The target was small ribosomal subunit protein bS20 from a Bacteroidota bacterium.

Target sequence: MAAPTKKKKKTARSKSALKRQRQIERRRARNLVWKAKLRQALRALRKETDPTKLPQLLRAAHSIIDRVARRNIIHRNKAARYKSRLAHWVAQRLANRSA

Starting nanobody, numbered sequentially along the chain: QVQLQESGGGLVQPGGSLRLSCIASGRTSDILLTGWFRQVPGKERTFVSGIIWSDGKTYYVNSVKGRFTISRDRAKNTVYLQMNSLKPEDTAVYYCAAFDTADARFYWGQGTQVTVSS

A model of the two together, with the target as the first chain:
Amino acid sequence: MAAPTKKKKKTARSKSALKRQRQIERRRARNLVWKAKLRQALRALRKETDPTKLPQLLRAAHSIIDRVARRNIIHRNKAARYKSRLAHWVAQRLANRSA
Amino acid sequence: QVQLQESGGGLVQPGGSLRLSCIASGRTSDILLTGWFRQVPGKERTFVSGIIWSDGKTYYVNSVKGRFTISRDRAKNTVYLQMNSLKPEDTAVYYCAAFDTADARFYWGQGTQVTVSS
């Protein structure tokens, strides 16, 4: 079980340590929000059946990928790989929708 | 800002060939995907072929596989569509499109007419 560790009280804990712990918690919460936005954008792209909407959804997904990379939520190499994989996926969907 | 200029369209007999060119200018360093779409009057634009700049992988709709070849020249910022064994059903306005990852937008050319008629 990965339950949150209860923080021990110490008489010598500095104001710096408490401030840093709060910054870490805020950063983690923000990262979770951005990761959820990324997953939602990827899901929307994969679910879309109308090929005229794929360019707009690709644009939205790439924008979120770039944002999460700039915030160091994912590594630059992973962001580039995601963008390339999505472009390949969109090109394949467009090719398969030919009449 | 990306600007696209198509050329190479024209009138050709069935079984003939044409080569389309798409020259990109402006800020082109972040273009990831360039491709060709075509449009018959009264219908939506449909995908024909595309190329991914990062690895050169190419994509084609089934109706043009074996007849059309997409290629690129990095030095000239140009993408080509070699169209062989042309059929009357290939008649359309052909548009170049490019997806730019820096501003997350598709850019489109003005189009070039291809007419295949006996």
């Amino acid at each position: 079980m990965a339950a949150p560790t209860k923080k021990k009280k110490k008489t010598a804990r500095s104001k710096s340590a408490l401030k840093r712990q709060r910054q870490i918690e805020r950063r983690r919460a923000r990262n979770l929000v951005w990761k959820a936005k990324l997953r939602q954008a990827l899901r929307a792209l994969r679910k879309e059946t109308d090929p005229t909407k794929l360019p707009q959804l690709l644009r939205a997904a790439h924008s979120i990928i770039d944002r999460v990379a700039r915030r160091n939520i994912i590594h630059r190499n992973k962001a580039a790989r995601y963008k390339s994989r999505l472009a390949h996926w969109v090109a394949q969907r467009l090719a398969n929708r030919s009449a | 800002q990306v600007q696209l200029q198509e050329s190479g369209g024209g009138l050709v007999q069935p079984g003939g060939s044409l080569r389309l060119s798409c020259i990109a200018s402006g800020r082109t360093s972040d273009i990831l995907l360039t491709g060709w779409f075509r449009q018959v009057p009264g219908k939506e634009r449909t995908f024909v072929s595309g190329i991914i700049w990062s690895d050169g992988k190419t994509y084609y709709v089934n109706s043009v596989k074996g007849r059309f070849t997409i290629s690129r020249d990095r030095a000239k910022n140009t993408v080509y569509l070699q169209m062989n064994s042309l059929k009357p059903e290939d008649t359309a306005v052909y548009y170049c499109a490019a997806f730019d990852t820096a501003d997350a937008r598709f850019y489109w050319g003005q189009g070039t007419q291809v007419t295949v008629s006996s």

All structures and outcomes described here are computed predictions, and none has been checked by experiment.

## Variant 1: Thr101 to Val

Changing Thr101 to Val in the binder's CDR3 loop weakened predicted binding. The threonine had only grazed the target's His62, Asp66 and Lys83. Valine has a methyl in place of threonine's hydroxyl, which may have suited those polar neighbours less well, but the variant could not be placed reliably on the target, so the cause remained uncertain.

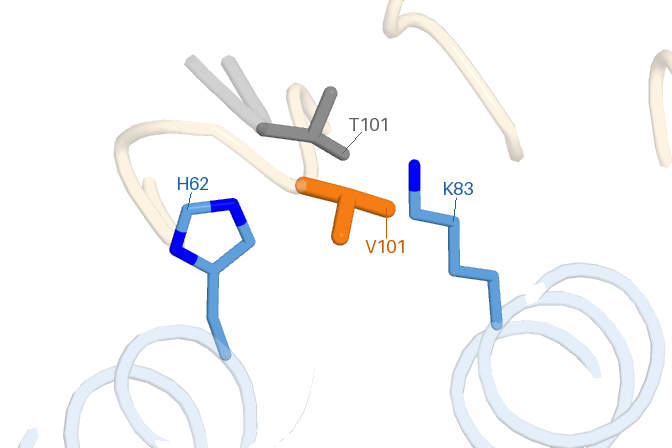
Thr101 to Val, with the old side chain in gray, the new one in orange and the target's His62 and Lys83 in blue. Throughout, dashed lines are the polar contacts of just the one model drawn; the description keeps to bonds found in a majority of the models.

## Variant 2: Leu32 to Ile

Predicted binding was stronger with Leu32 to Ile in CDR1, and this became the best design so far. Both side chains rested against the target's Ala87. Elsewhere, binder Thr101 settled against target Lys83, while the binder lost hydrogen bonds from Tyr59 to target His88 and from the Ala104 backbone to target Arg59, along with Phe99's contact with that arginine. These contacts did not readily explain the gain.

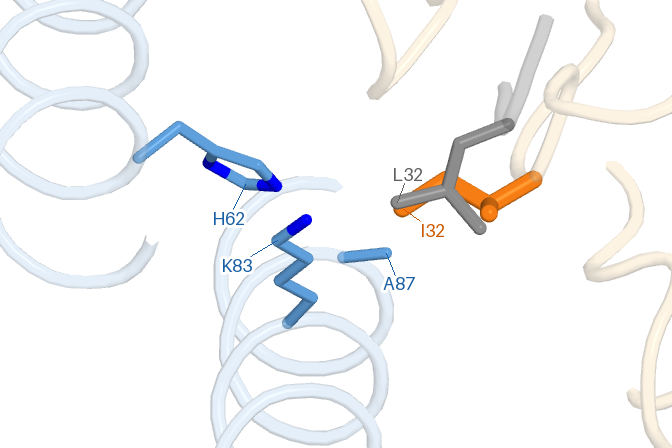
Leu32 to Ile, shown with the target's His62, Lys83 and Ala87.

## Variant 3: Phe99 to Ala

Phe99 to Ala in CDR3 left predicted binding about the same and was not kept. The ring had lain against the target's Leu58 and His62, whereas alanine only brushed its Pro55. The binder shifted, bringing its Leu33 onto target Ala91 and forming backbone hydrogen bonds from its Phe47 to target Ser98 and its Ala102 to target Arg59. These gains may have offset the missing ring and the contacts lost by binder Ile32, Thr101 and Phe106.

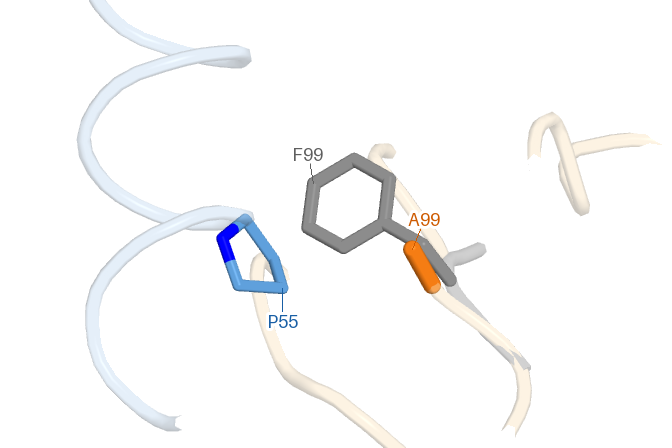
Phe99 to Ala near the target's Pro55, with the old binder laid onto the new pose.

## Variant 4: Phe99 to Met

At the same position, Phe99 to Met strengthened predicted binding and was carried forward. The binder shifted here too, and residue 99 traded the target's Leu58 and His62 for its Pro55 and Val90. Binder Leu33 met target Ala91, binder Thr101 moved from target Lys83 to Leu58, and the binder's Ala102 backbone hydrogen-bonded to target Arg59. Binder Ile32 and Phe106 lost contact with target Ala87 and Leu58, respectively.

Alanine had produced several of the same rearrangements without a benefit. The difference was plausibly methionine's long, flexible side chain, which could reach a nonpolar patch that alanine was too short to fill.

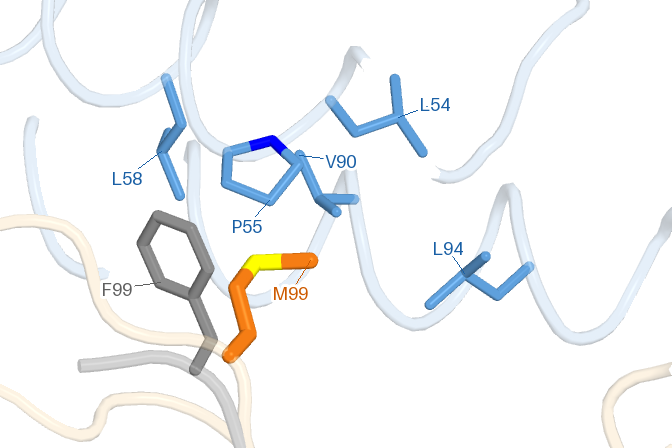
Phe99 to Met among the target's Leu54, Pro55, Leu58, Val90 and Leu94, with the old binder laid onto the new pose.

## Variant 5: Ile32 to Phe and Thr101 to Lys

Combining Ile32 to Phe in CDR1 with Thr101 to Lys in CDR3 made predicted binding far weaker. In the best design so far, both residues leaned on the target's Leu58; afterwards, the model found no dependable binding arrangement. A bulky ring or a charge might fit poorly beside that leucine, but neither change was tried alone.

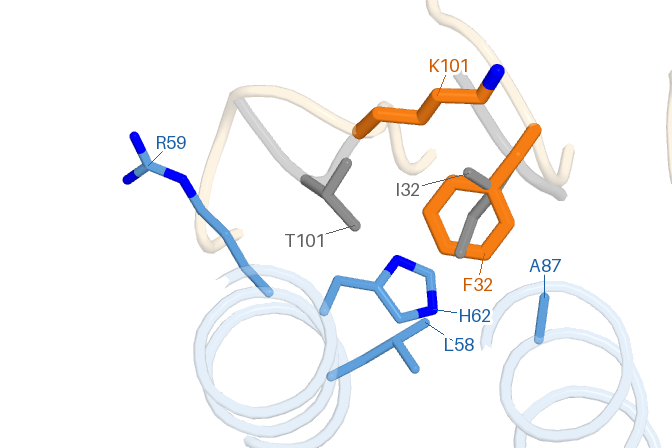
Ile32 to Phe and Thr101 to Lys, with the target's Leu58, Arg59, His62 and Ala87.

## Variant 6: Phe106 to Leu

With Phe106 to Leu in CDR3, predicted binding was weaker. Phenylalanine had sat against the target's Thr52 and Pro55, which leucine scarcely reached. Aromatic rings often stack well on proline, so losing that flat face probably cost more than a new contact between binder Val61 and target Ser98 could repay.

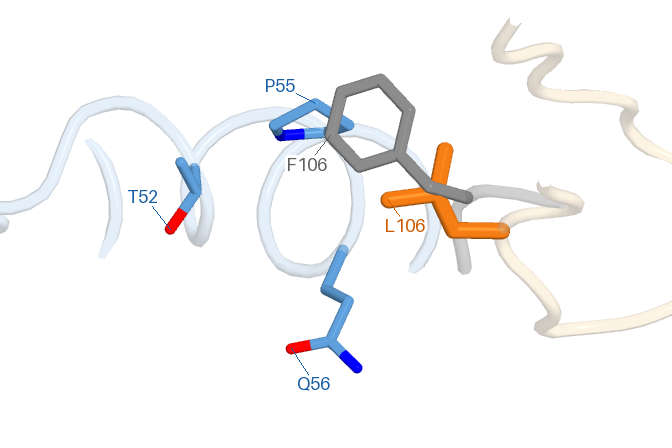
Phe106 to Leu beside the target's Thr52, Pro55 and Gln56, with the old binder laid onto the new pose.

## Variant 7: Leu33 to Phe

Leu33 to Phe in CDR1 gave much weaker predicted binding. The ring kept leucine's contact with the target's Ala91 and extended to its Leu94. Binder Ile32 and Phe37 also gained contacts, and binder Tyr59 hydrogen-bonded to target His88. The contacts alone did not account for the loss: touching more of the target was no guarantee of a better fit.

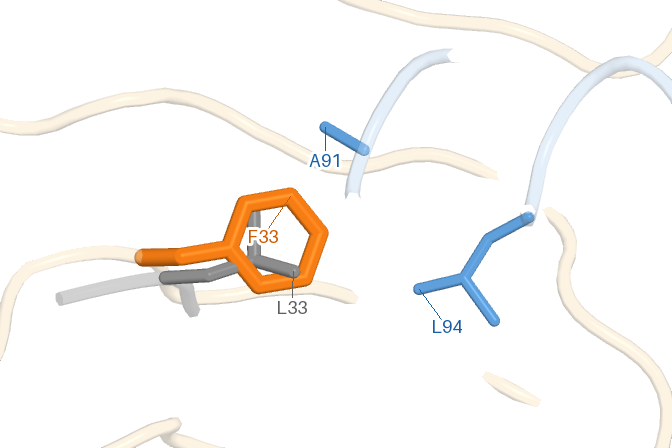
Leu33 to Phe, shown with the target's Ala91 and Leu94.

## Variant 8: Thr101 to Val and Ala104 to Gly

Two CDR3 changes, Thr101 to Val and Ala104 to Gly, together made predicted binding stronger, and both were kept. Where threonine had contacted the target's Leu58, valine also reached its Arg59 and His62. Alanine had rested on target Gln56 and Arg59, whereas glycine formed a hydrogen bond from its own backbone to that of Gln56. Binder Ile32 also returned to target Ala87.

Glycine's small size and flexibility may have let the loop lie closer to the helix. Valine had weakened predicted binding in the starting design, but position 101 had different neighbours then, so the credit could not be assigned to either change.

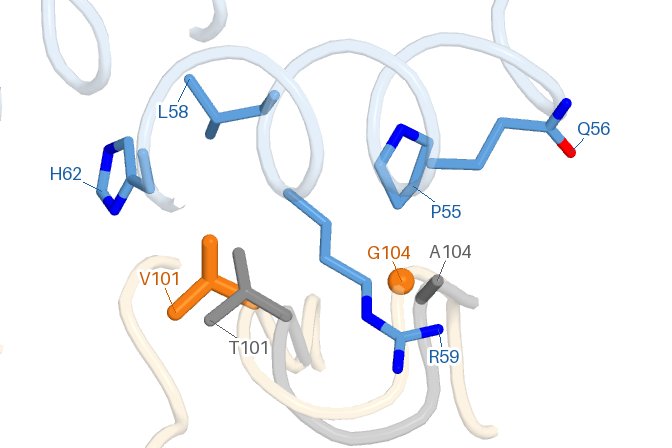
Thr101 to Val and Ala104 to Gly, with the target's Pro55, Gln56, Leu58, Arg59 and His62.

## Variant 9: Ala102 to Arg

Predicted binding became far weaker after Ala102 to Arg in CDR3. Alanine's backbone had hydrogen-bonded to the target's Arg59, but the new arginine found no lasting partner. Despite some new contacts, the loop also lost Met99's hold on target Pro55, Val101's on target Leu58 and Gly104's bond to target Gln56. A long, positive side chain so near a target arginine may have pushed the loop out of place.

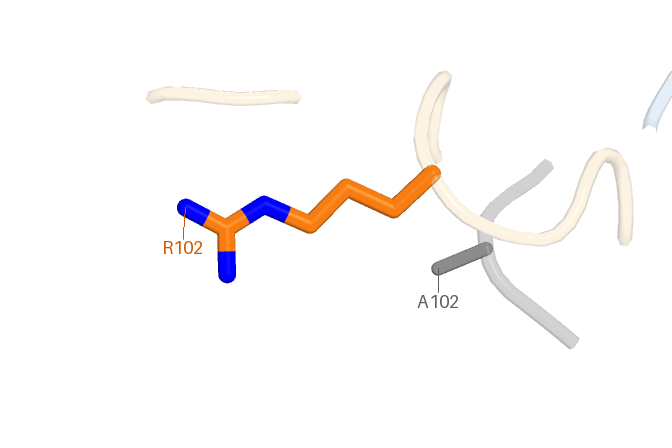
Ala102 to Arg, with no target residue close enough to be drawn.

## Variant 10: Lys57 to Thr and Asp103 to Ala

Pairing Lys57 to Thr in CDR2 with Asp103 to Ala in CDR3 made little difference to predicted binding, and neither was adopted. Threonine lay against the target's His88, as lysine had. Aspartate had only skimmed target Arg59, while alanine formed a backbone hydrogen bond to it, without any evident net benefit.

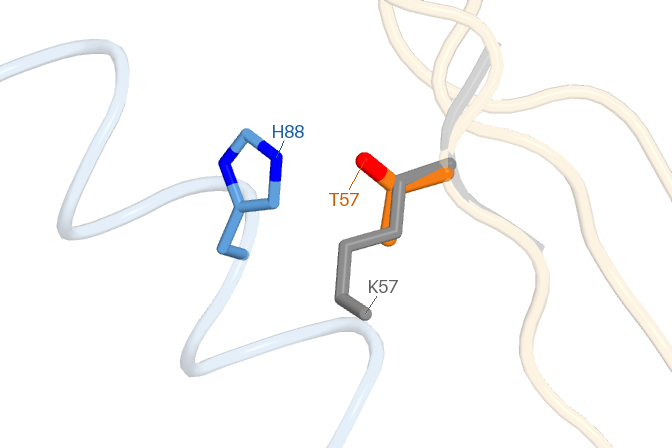
Lys57 to Thr beside the target's His88.

## Variant 11: Phe106 to Leu

Tried in the design that now carried Val101 and Gly104, Phe106 to Leu again weakened predicted binding. This time leucine kept the contacts with the target's Thr52 and Pro55 and added its Pro51. That suggested the ring's shape or aromatic character mattered more than simply reaching this patch.

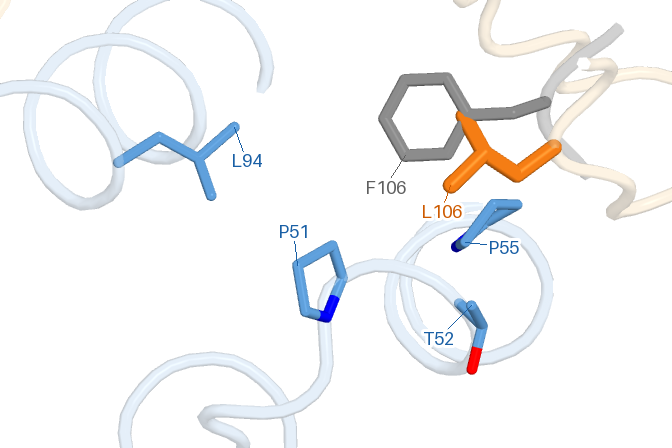
Phe106 to Leu, with the target's Pro51, Thr52, Pro55 and Leu94.

## Variant 12: Ser54 to Arg

Predicted binding held steady with Ser54 to Arg in CDR2, so serine stayed. Neither residue made a persistent contact with the target, which probably explained why so different a side chain was tolerated. Binder Tyr59 exchanged its packing against target His88 for a hydrogen bond.

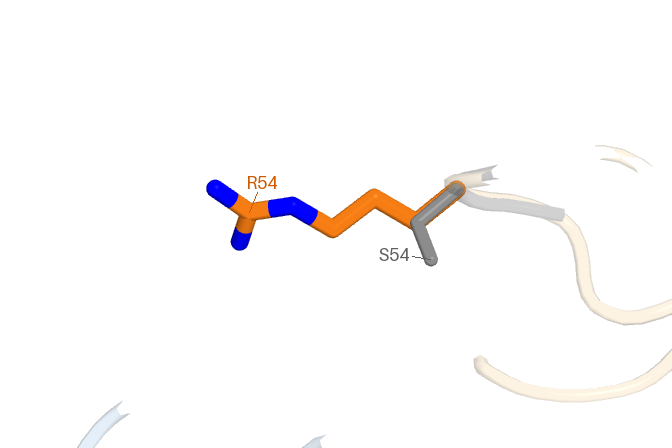
Ser54 to Arg, with no target residue near enough to show.

## Variant 13: Lys57 to Thr

On its own, Lys57 to Thr left predicted binding essentially unchanged and was not retained. Both side chains touched the target's His88, so this contact seemed to need neither lysine's length nor its charge.

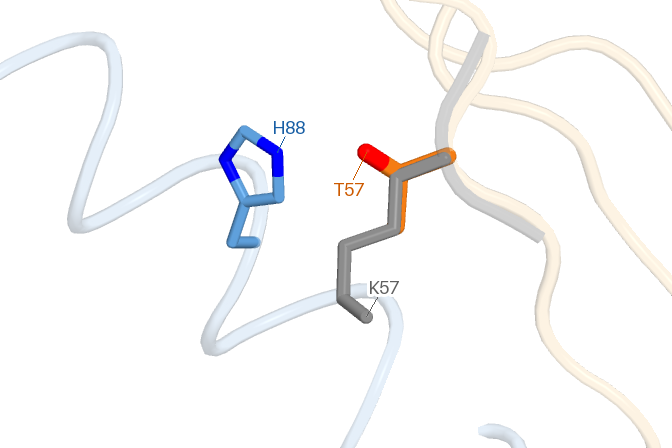
Lys57 to Thr, shown with the target's His88.

## Variant 14: Ser54 to Arg and Asp103 to Ala

Ser54 to Arg together with Asp103 to Ala gave about the same predicted binding, and the best design so far stood. Binder position 54 still had no stable partner, and the Ala103 backbone again hydrogen-bonded to the target's Arg59. Although aspartate can pair with arginine, its charge appeared dispensable here.

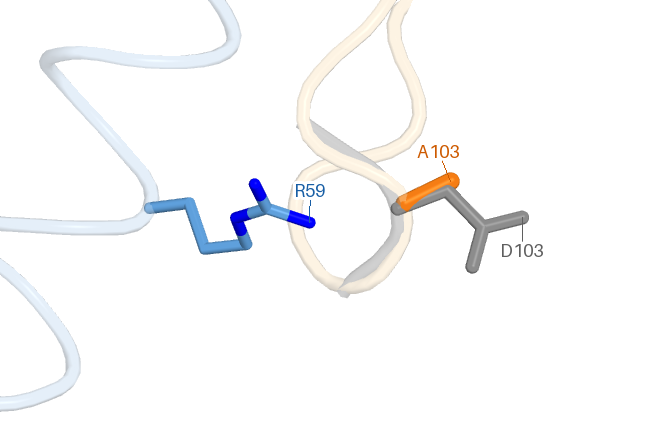
Asp103 to Ala beside the target's Arg59.

## Variant 15: Lys57 to Thr and Phe106 to Leu

The combination of Lys57 to Thr and Phe106 to Leu showed weaker predicted binding. Threonine preserved the contact with the target's His88, but leucine only grazed target Pro51 and Pro55, where the ring had rested on Thr52 and Pro55. Given how each change had behaved alone, the missing ring was the likely cause.

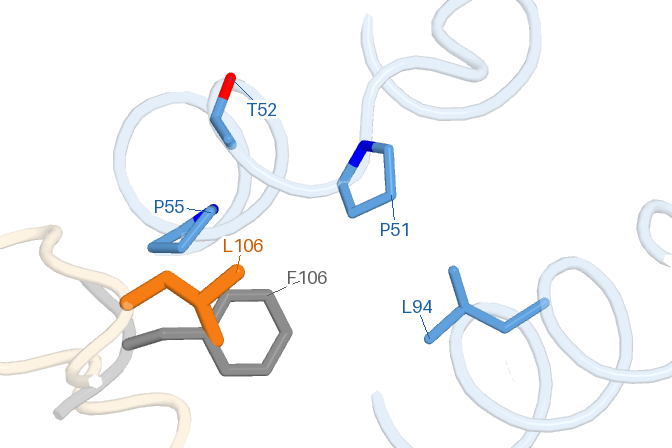
Phe106 to Leu among the target's Pro51, Thr52, Pro55 and Leu94.

## Variant 16: Arg105 to Phe

Arg105 to Phe in CDR3 weakened predicted binding sharply. Arginine had made only glancing contact with the target's Pro55, and phenylalanine made none that lasted. However, binder Met99 left that proline, and binder Ala102 and Gly104 lost their backbone hydrogen bonds. New bonds from binder Ser54 and Tyr59 to target Ser84 and His88 did not compensate. Arg105 may have supported the loop's shape despite hardly touching the target.

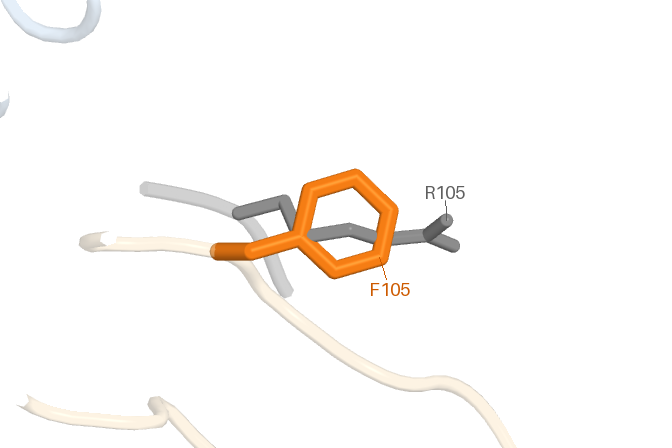
Arg105 to Phe, with the old binder laid onto the new pose and no target residue close enough to be drawn.

## Variant 17: Ile32 to Leu and Gly104 to Ser

Predicted binding was much weaker with Ile32 to Leu plus Gly104 to Ser. Leucine kept the contact with the target's Ala87. Serine touched target Gln56 and hydrogen-bonded to target Arg59, but glycine's backbone bond to Gln56 disappeared, and binder Val101 lost target His62. A side chain at 104 may have disturbed the loop, although leucine at 32 had already fared worse than isoleucine and could have contributed.

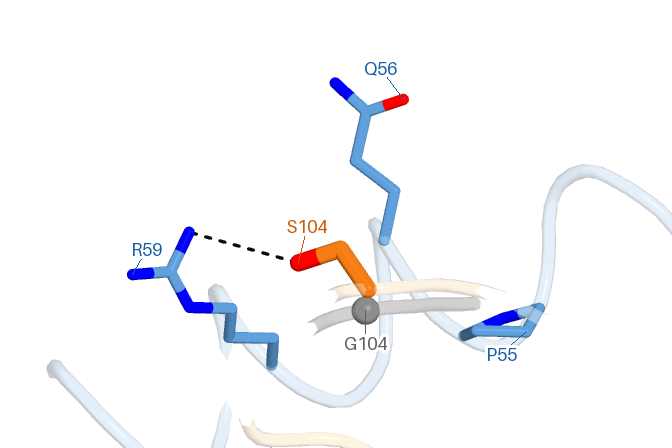
Gly104 to Ser, with the target's Pro55, Gln56 and Arg59.

## The final design and what the predictions favor

Variant 8 was the best design overall, carrying Leu32 to Ile, Phe99 to Met, Thr101 to Val and Ala104 to Gly. Its predicted binding was far stronger than the starting nanobody's, and its interface was modelled with moderate confidence.

Final sequence: QVQLQESGGGLVQPGGSLRLSCIASGRTSDIILTGWFRQVPGKERTFVSGIIWSDGKTYYVNSVKGRFTISRDRAKNTVYLQMNSLKPEDTAVYYCAAMDVADGRFYWGQGTQVTVSS

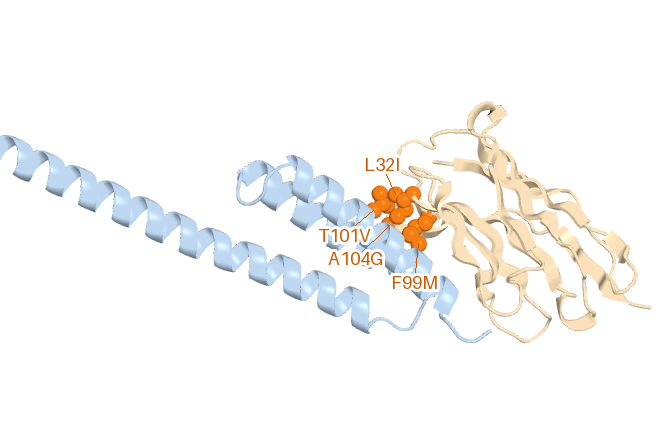
The whole final complex, with the target in pale blue, the binder in pale orange and the side chains that differ from the start as orange spheres.

The predictions favor a CDR3 that combines nonpolar packing with backbone hydrogen bonds along the target's helical surface. That means a flexible methionine at 99 against target Pro55 and Val90, and an aromatic ring at 106 against target Thr52 and Pro55. A compact valine at 101 and glycine at 104 are favored as a pair, with the backbones of binder Ala102 and Gly104 bonding to target Arg59 and Gln56.

In CDR1, they favor medium-sized aliphatic side chains, Ile32 and Leu33, against the target's Ala87 and Ala91. Binder Ile52, Asp55, Lys57 and Tyr59 surrounded target His88, and framework Phe47 covered target Leu94 and Ala95; of this group only Lys57 was varied, and it tolerated threonine. The changes tried at binder positions 54 and 103 also made little difference.

On the binder, the predictions argue against a bulky ring at 33, arginine at 102, leucine at 106 and replacing Arg105 with phenylalanine, as well as the pairings of Phe32 with Lys101 and Leu32 with Ser104.